# Mutating a minibinder against gamma-glutamylcyclotransferase

The target is gamma-glutamylcyclotransferase from Alphaproteobacteria, possibly a single domain of it.

Target sequence: MSGAEQFLFACGSFQKEAVQERVFGHRLSGKPDALVGYRREPFVQPSTDASERVDGMVFRVTDADLAAADAYEPPNYRRSVVKTASGVLAWVYLRQI

Starting binder: MTEEEYKELEKLLEKAIKADKEFKKLVRIAIAKYKKGELSKDFLNKVFDAGMALQNVIDDILETLDEYRKRKEKEGEGGNN

Predicted starting complex, target first:
């Protein structure tokens, strides 16, 4: 059931406890982290400026949590694995186009 | 509820109403474009982005209400001491 430990990077709504309870049915355990070489506006995306960063949180998640997150996210978003500033391999939802 | 809390929620509700109107407008346009075989992926992304904007405001409202609830719980605990 509980498979390999997985991580989710979030810089928006998933940081909110009320959203976590609604989407996942429980609060998530997380730590501050960042995506280096990314920009937040107009949506989270790689930046041509390698010094730019998006601050957020890395949360420990289960496969069930990821399935719930997949259902919550807009259809034009998909998750990808990225390496965070702290060196964690984490899922992040990125706009497809 | 305090006056400040009421004004905060009123501002969030106004944002949600505006986001809802924009989302519904884009949905209506997308349906018209689809019927004419003119719906592009770019326009469909605009519709999804507007839906996401509405969802984000709803999430803010949920978090704000949860904060007010927790504040009242702490006030009740302090009053019982």
């Amino acid at each position: 059931m509980s498979g390999a430990e997985q991580f989710l990077f979030a810089c928006g709504s998933f940081q909110k406890e009320a959203v976590q309870e609604r989407v996942f049915g429980h609060r998530l355990s997380g730590k501050p982290d960042a995506l280096v070489g990314y920009r937040r506006e107009p949506f989270v995306q790689p930046s041509t400026d390698a010094s730019e960063r998006v601050d957020g949180m890395v949360f420990r998640v289960t496969d069930a949590d990821l399935a719930a997150a997949d259902a919550y996210e807009p259809p034009n978003y998909r998750r990808s694995v990225v390496k965070t500033a702290s060196g964690v391999l984490a899922w992040v939802y990125l706009r497809q186009i | 509820m305090t006056e400040e809390e009421y004004k905060e929620l009123e501002k969030l509700l106004e944002k949600a109403i505006k986001a809802d109107k924009e989302f519904k407008k884009l949905v209506r346009i997308a349906i018209a474009k689809y019927k004419k075989g003119e719906l592009s992926k770019d326009f469909l992304n605009k519709v999804f982005d507007a839906g996401m904007a509405l969802q984000n405001v709803i999430d803010d409202i949920l978090e704000t209400l949860d904060e007010y609830r927790k504040r009242k719980e702490k006030e009740g605990e302090g009053g019982n001491n």

All structures and binding outcomes here were computed, and none was measured.

## Round 1: Glu63 to Lys

Glu63, on the binder's second helix, rested against target Lys16 and hydrogen-bonded to the backbone of Ala18. With Lys there, the design ranked far worse and had no reliable placement on the target. A positive charge beside Lys16 probably caused repulsion.

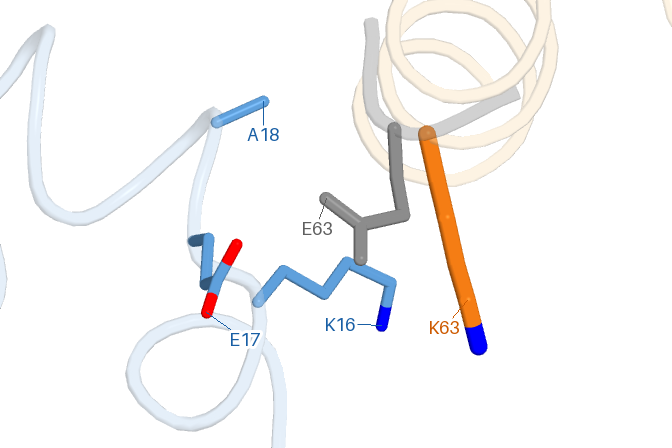
Glu63 (gray) to Lys (orange), overlaid on the baseline pose, with target Lys16, Glu17 and Ala18 (blue). Throughout, dashed lines are the polar contacts of just the one model drawn; a bond that most other predictions lack is treated as absent in the text.

## Round 2: Gln55 to Ile

Binder Gln55, also on helix 2, lay against target Tyr72. The mutation was predicted to weaken binding greatly, leaving the docking uncertain. Ile can suit an aromatic neighbor, but its short, branched shape may lack the reach of Gln.

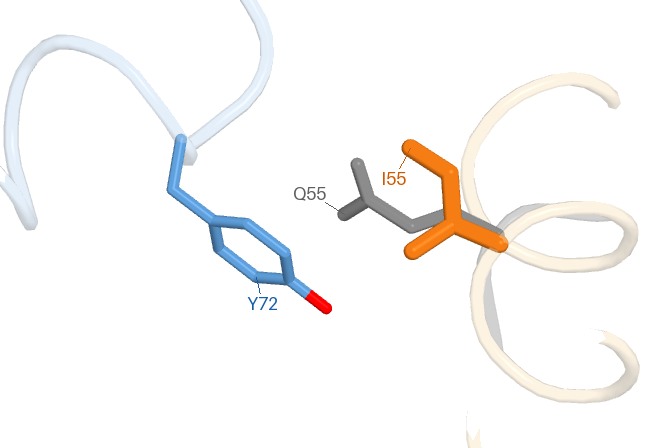
Gln55 to Ile, with target Tyr72.

## Round 3: Lys41 to Gln

Binder Lys41, near the start of helix 2, only grazed target Ile97. Gln scored far below the baseline and gave no dependable pose. So faint a contact does not explain the drop.

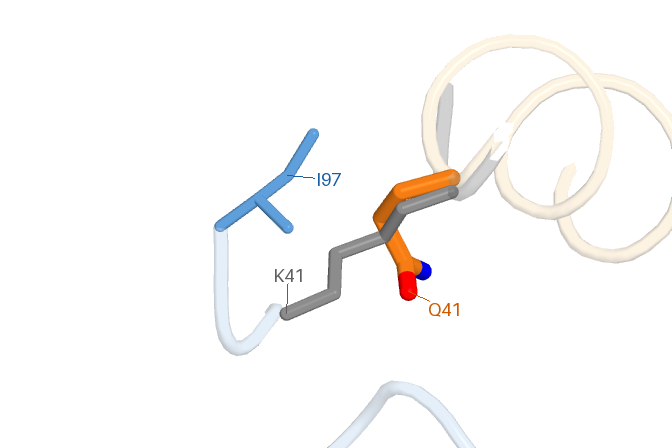
Lys41 to Gln on the baseline pose, with target Ile97.

## Round 4: Asp49 to Lys

On helix 2, binder Asp49 formed a salt bridge with target Arg95 and a hydrogen bond with Asn76. The modelled interaction got much weaker with Lys, and no convincing complex emerged. Reversing the charge likely turned attraction to Arg95 into repulsion.

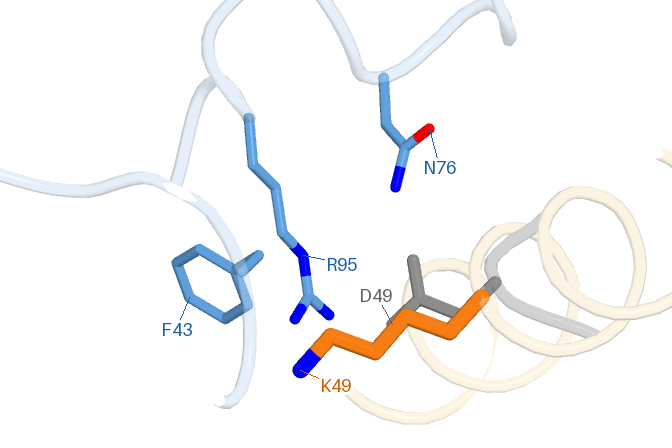
Asp49 to Lys on the baseline pose, with target Phe43, Asn76 and Arg95.

## Round 5: Asp59 to Glu

Binder Asp59, midway along helix 2, hydrogen-bonded to target Ser13 and Tyr72 and sat against Ser13 and Val19. Glu ranked better and became the baseline.

It kept those contacts and added a salt bridge to target Lys16, presumably because the extra methylene brought the carboxylate within reach. That apparently outweighed losses at target Ala18, where binder Glu63 gave up its hydrogen bond and Asp66 its packing.

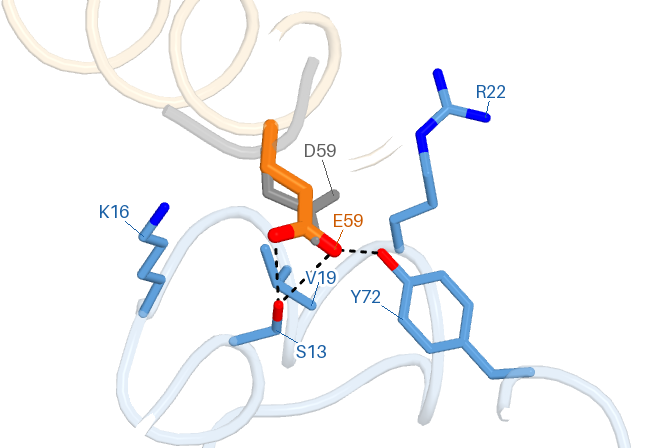
Asp59 to Glu, with target Ser13, Lys16, Val19 and Tyr72.

## Round 6: Glu59 to Met

The binder's new Glu59 engaged target Ser13, Lys16, Val19 and Tyr72. Met was predicted to weaken binding sharply, with no trustworthy pose. It has similar length but no carboxylate, which suggests that this site depends on charge and hydrogen bonding.

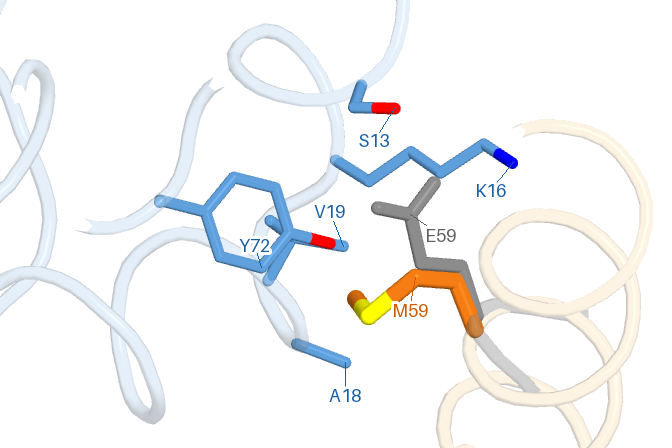
Glu59 to Met on the baseline pose, with target Ser13, Lys16, Val19 and Tyr72.

## Round 7: Leu62 to Ile

Binder Leu62, on helix 2, made only light contact with target Ala18 and Arg22. Its isomer scored below the baseline.

Ile62 sat more snugly against both residues, but binder Asp60 lost its salt bridge to target Lys16. An unfavorable approach between binder Asp66 and target Glu17 also disappeared. The beta branch may have nudged the helix, costing more than the packing gained.

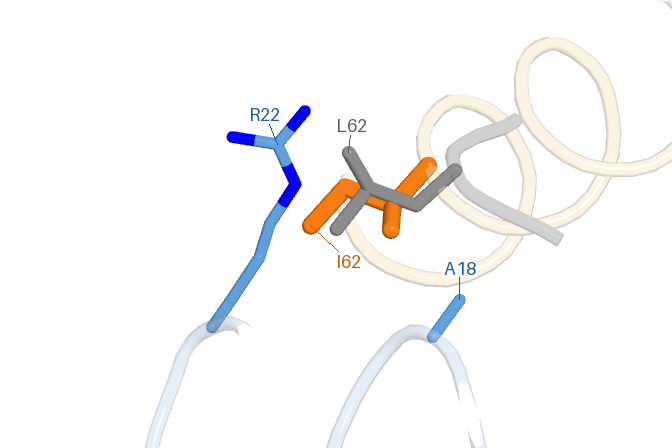
Leu62 to Ile, with target Ala18 and Arg22.

## Round 8: Asp66 to Tyr

Binder Asp66, late in helix 2, sat close to the like charge of target Glu17. Tyr ranked far worse, and the binder's position became uncertain. Removing repulsion sounds helpful, but the ring may have been too bulky here.

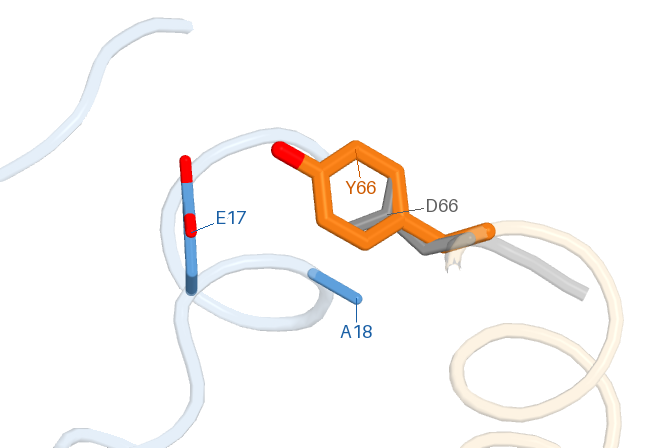
Asp66 to Tyr on the baseline pose, with target Glu17 and Ala18.

## Round 9: Glu14 to Ala

Glu14, on the binder's first helix, had no consistent contact with the target. With Ala, the modelled interaction became much weaker and lacked a reliable geometry. The baseline's contacts offered no explanation.

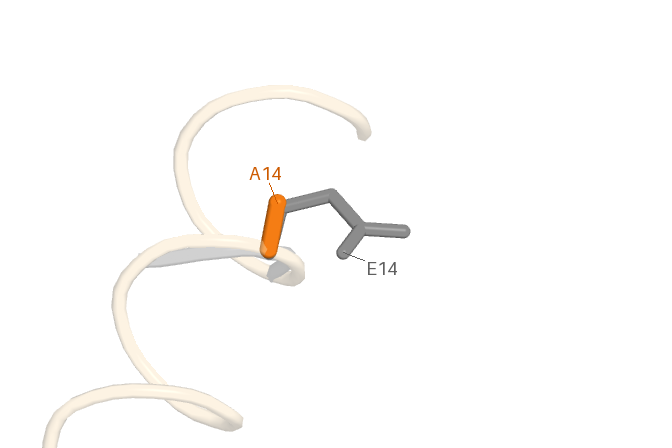
Glu14 to Ala on the baseline pose, with no target residue near enough to show.

## Round 10: Ile17 to Glu

Binder Ile17, also on helix 1, had no regular target partner either. Glu scored far below the baseline, with its docking unresolved. A charge might have disturbed packing between the binder's helices, though that is a guess.

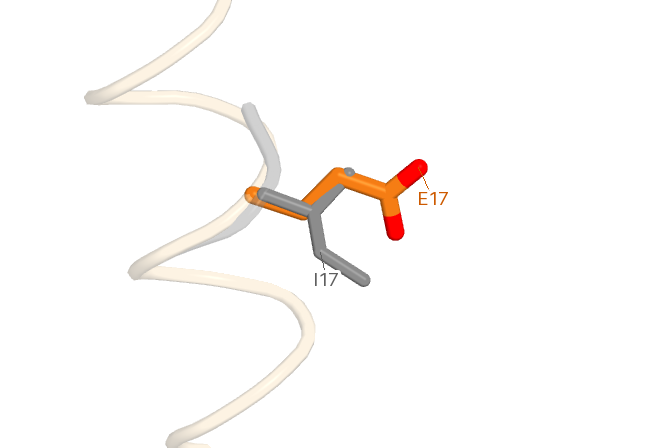
Ile17 to Glu on the baseline pose, with no target residue in range.

## Round 11: Asn45 to Leu

Early in helix 2, binder Asn45 hydrogen-bonded to target Asn76 and to the backbone of Ile97, which it also leaned against. Leu was predicted to weaken binding substantially and produced no credible pose. Though similar in size, it cannot make those hydrogen bonds, a likely cause.

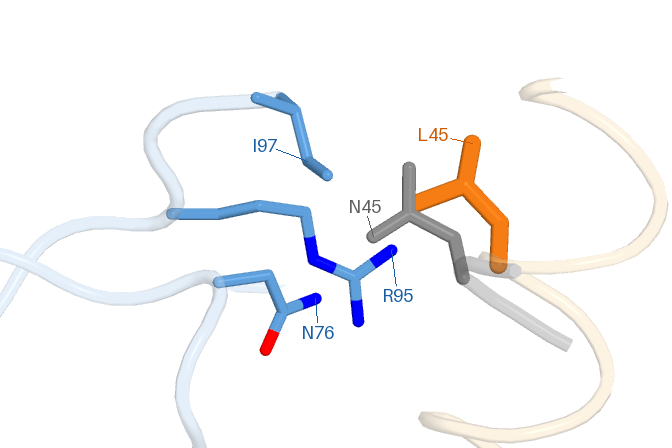
Asn45 to Leu on the baseline pose, with target Asn76, Arg95 and Ile97.

## Round 12: Met52 to Arg

Binder Met52, on helix 2, nestled against target Pro74 and Tyr77. The Arg variant ranked far worse and could not be placed with confidence. Pressing a charged group against those rings probably cost too much in lost hydration.

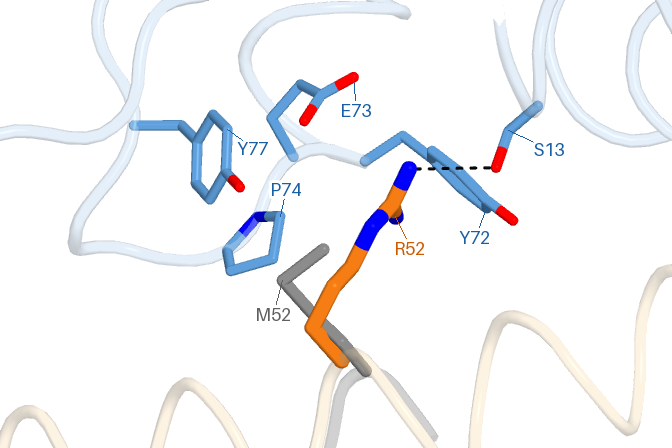
Met52 to Arg, with target Tyr72, Pro74 and Tyr77.

## Round 13: Asp60 to Gln

Binder Asp60, next to Glu59, shared target Lys16 as a salt-bridge partner. Gln made the modelled interaction much weaker and the pose unreliable. A neutral amide cannot replace an ion pair, so this again pointed to a preference for acids near Lys16.

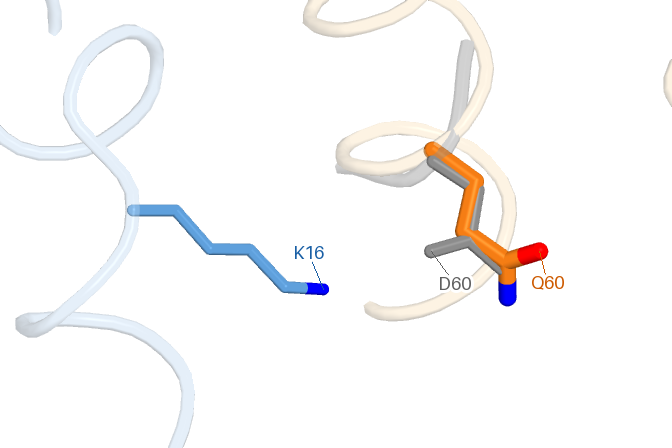
Asp60 to Gln on the baseline pose, with target Lys16.

## Round 14: Leu62 to Trp

Binder Leu62 still only brushed target Ala18 and Arg22. Trp scored far below it, without a convincing bound arrangement. The indole was probably too large. Together with the Ile result, this suggested that light contact need not mean spare room.

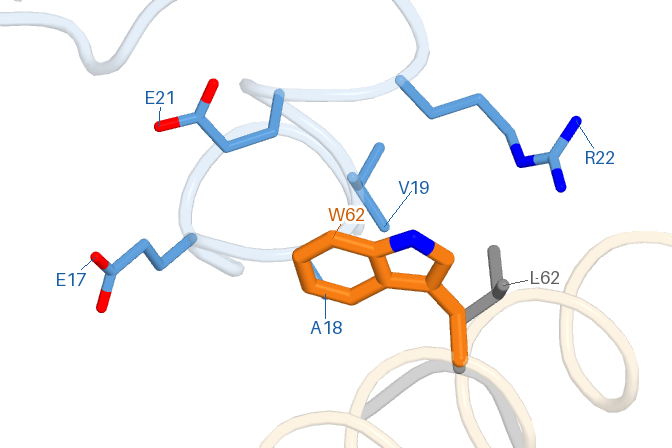
Leu62 to Trp on the baseline pose, with target Ala18, Val19 and Arg22.

## Round 15: Asn45 to Tyr

This mutation replaced the binder amide that bonded to target Asn76 and the Ile97 backbone. The design ranked far worse, and its placement was doubtful. Tyr can hydrogen-bond, but its hydroxyl sits much farther out, probably beyond where those partners needed it.

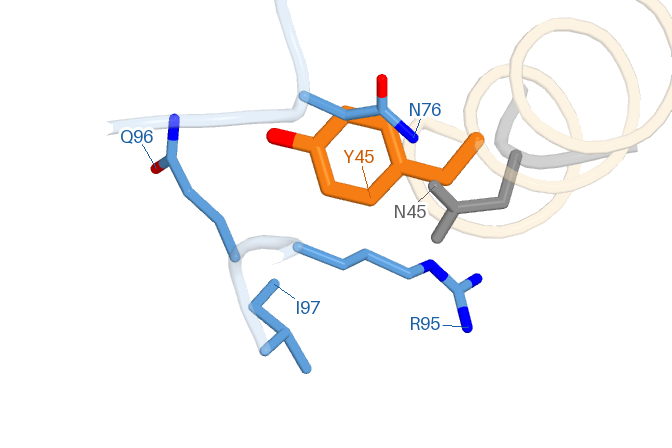
Asn45 to Tyr, with target Asn76, Arg95 and Ile97.

## Round 16: Phe48 to Arg

Binder Phe48, on helix 2, covered Pro75 and Asn76 in a target loop. Arg was predicted to weaken binding heavily, and no dependable complex formed. A flexible, charged chain likely made a poor substitute for a flat, nonpolar ring.

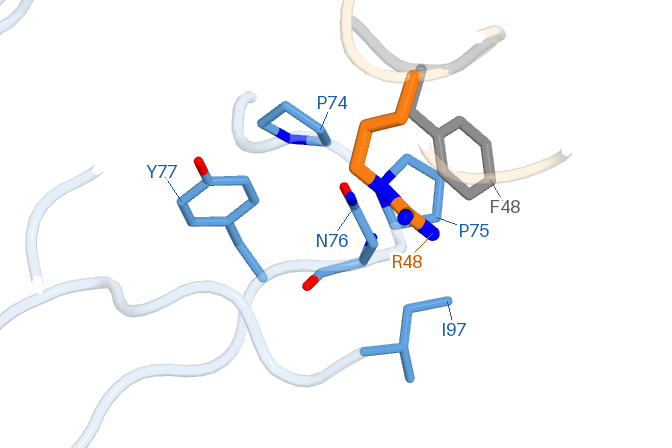
Phe48 to Arg on the baseline pose, with target Pro75, Asn76 and Ile97.

## Round 17: Asn45 to Asp

Here binder Asn45, still bonded to target Asn76 and Ile97, was exchanged for an acid of nearly the same shape. Asp scored far below the baseline and left the docking unsettled. Its side chain cannot donate a hydrogen bond. With Leu and Tyr also ranking poorly, the position seemed to need a compact donor.

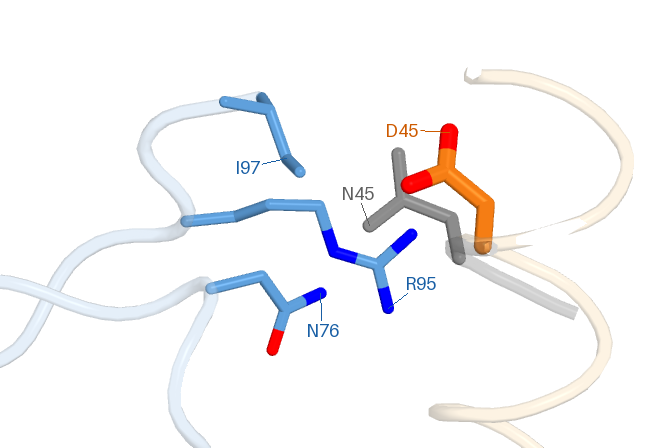
Asn45 to Asp on the baseline pose, with target Asn76, Arg95 and Ile97.

## Round 18: Leu39 to Ile

Binder Leu39 lay in the loop between the helices and made no lasting target contact. With Ile, the modelled interaction got much stronger, and this design became the baseline.

Ile39 made no lasting contact either, but the pose shifted and helix 1 engaged. Binder Glu14 gained a salt bridge to target Arg22, while binder Lys24 hydrogen-bonded to the Tyr72 backbone and settled against Pro75. In exchange, binder Asn45 lost its bond to Asn76, Phe48 left Pro75, and Asp49 lost its bridge to Arg95. The effect was evidently indirect, perhaps through a change in how the loop positioned the helices.

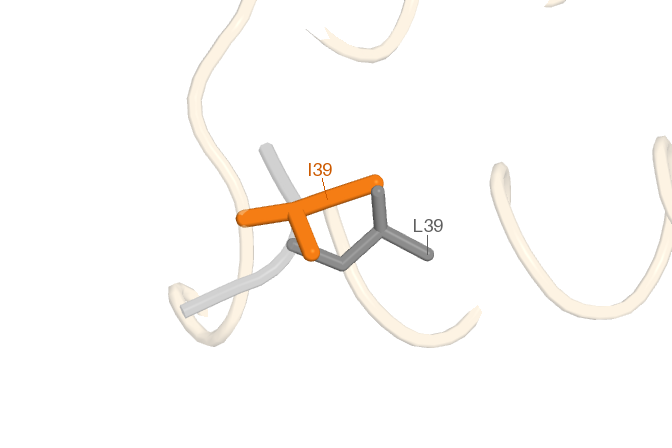
Leu39 to Ile, with no target residue close enough to draw.

## Round 19: Ile17 to Glu

This repeated an earlier mutation on the new baseline, where binder Ile17 rested against target Arg22. It ranked far worse.

The binder adopted a different pose, with its Glu17 lying against target Arg78 and forming a salt bridge there. That ion pair apparently could not compensate for leaving the previous arrangement. Since Glu also fared badly before this position touched the target, Ile17 may support the binder's own fold too.

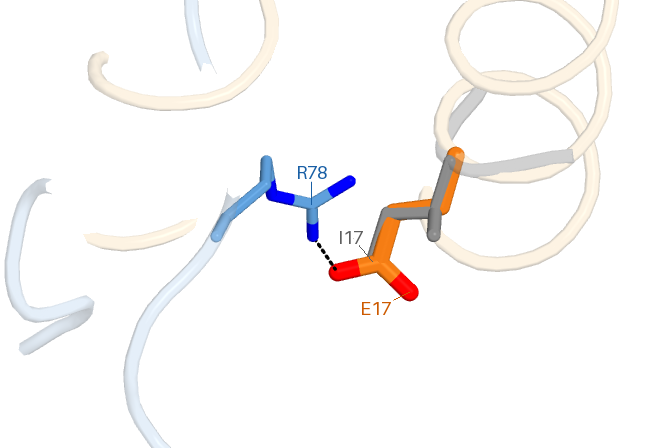
Ile17 to Glu, with the old binder overlaid on the new pose and target Arg78 shown.

## The resulting design

The best design carried Asp59 to Glu and Leu39 to Ile. It ranked far better than the start, with a confidently predicted interface.

Final binder: MTEEEYKELEKLLEKAIKADKEFKKLVRIAIAKYKKGEISKDFLNKVFDAGMALQNVIEDILETLDEYRKRKEKEGEGGNN

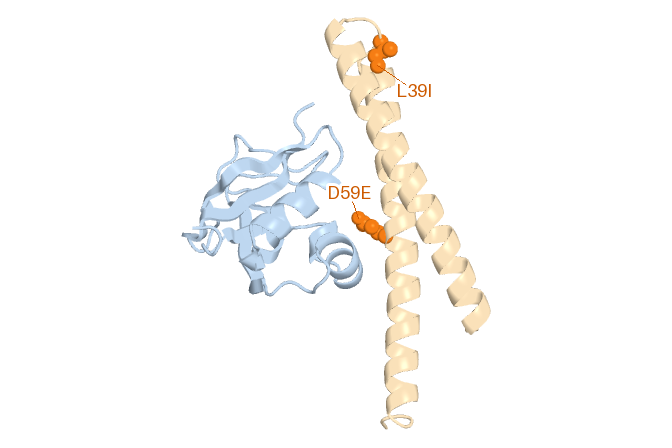
The final complex, with the target pale blue, the binder pale orange and the mutated side chains as orange spheres.

## What this target wants from a binder

The predictions favored acids around target Lys16. Binder Glu59 was central, pairing with Lys16 while hydrogen-bonding to Ser13 and Tyr72. Glu63 and Asp60 were also best left acidic, although the Asp60 bridge was not part of the final interface. Nearby, binder Lys70 paired with target Glu17.

Around target Pro75, Asn76 and Ile97, the models favored mostly nonpolar cover, supplied by binder Val27, Ile31 and Phe48, with Lys24 and Arg28 also lying against Pro75. Polar contacts flanked this patch: binder Asn45 ended up bonded to Arg95, and Lys24 and Gln55 to the Tyr72 backbone. Target Arg22 took both a salt bridge from binder Glu14 and packing from Ile17 and Leu62. Away from the interface, Ile at binder position 39 favored the pose that engaged both helices.

On the binder, the predictions argued against positive charge at 48, 49, 52 and 63, an acid at 17, bulky rings at 45, 62 and 66, beta branching at 55 and 62, and losing the amide at 45. Most of these were tested only before the pose shifted, so they are less certain for the final arrangement.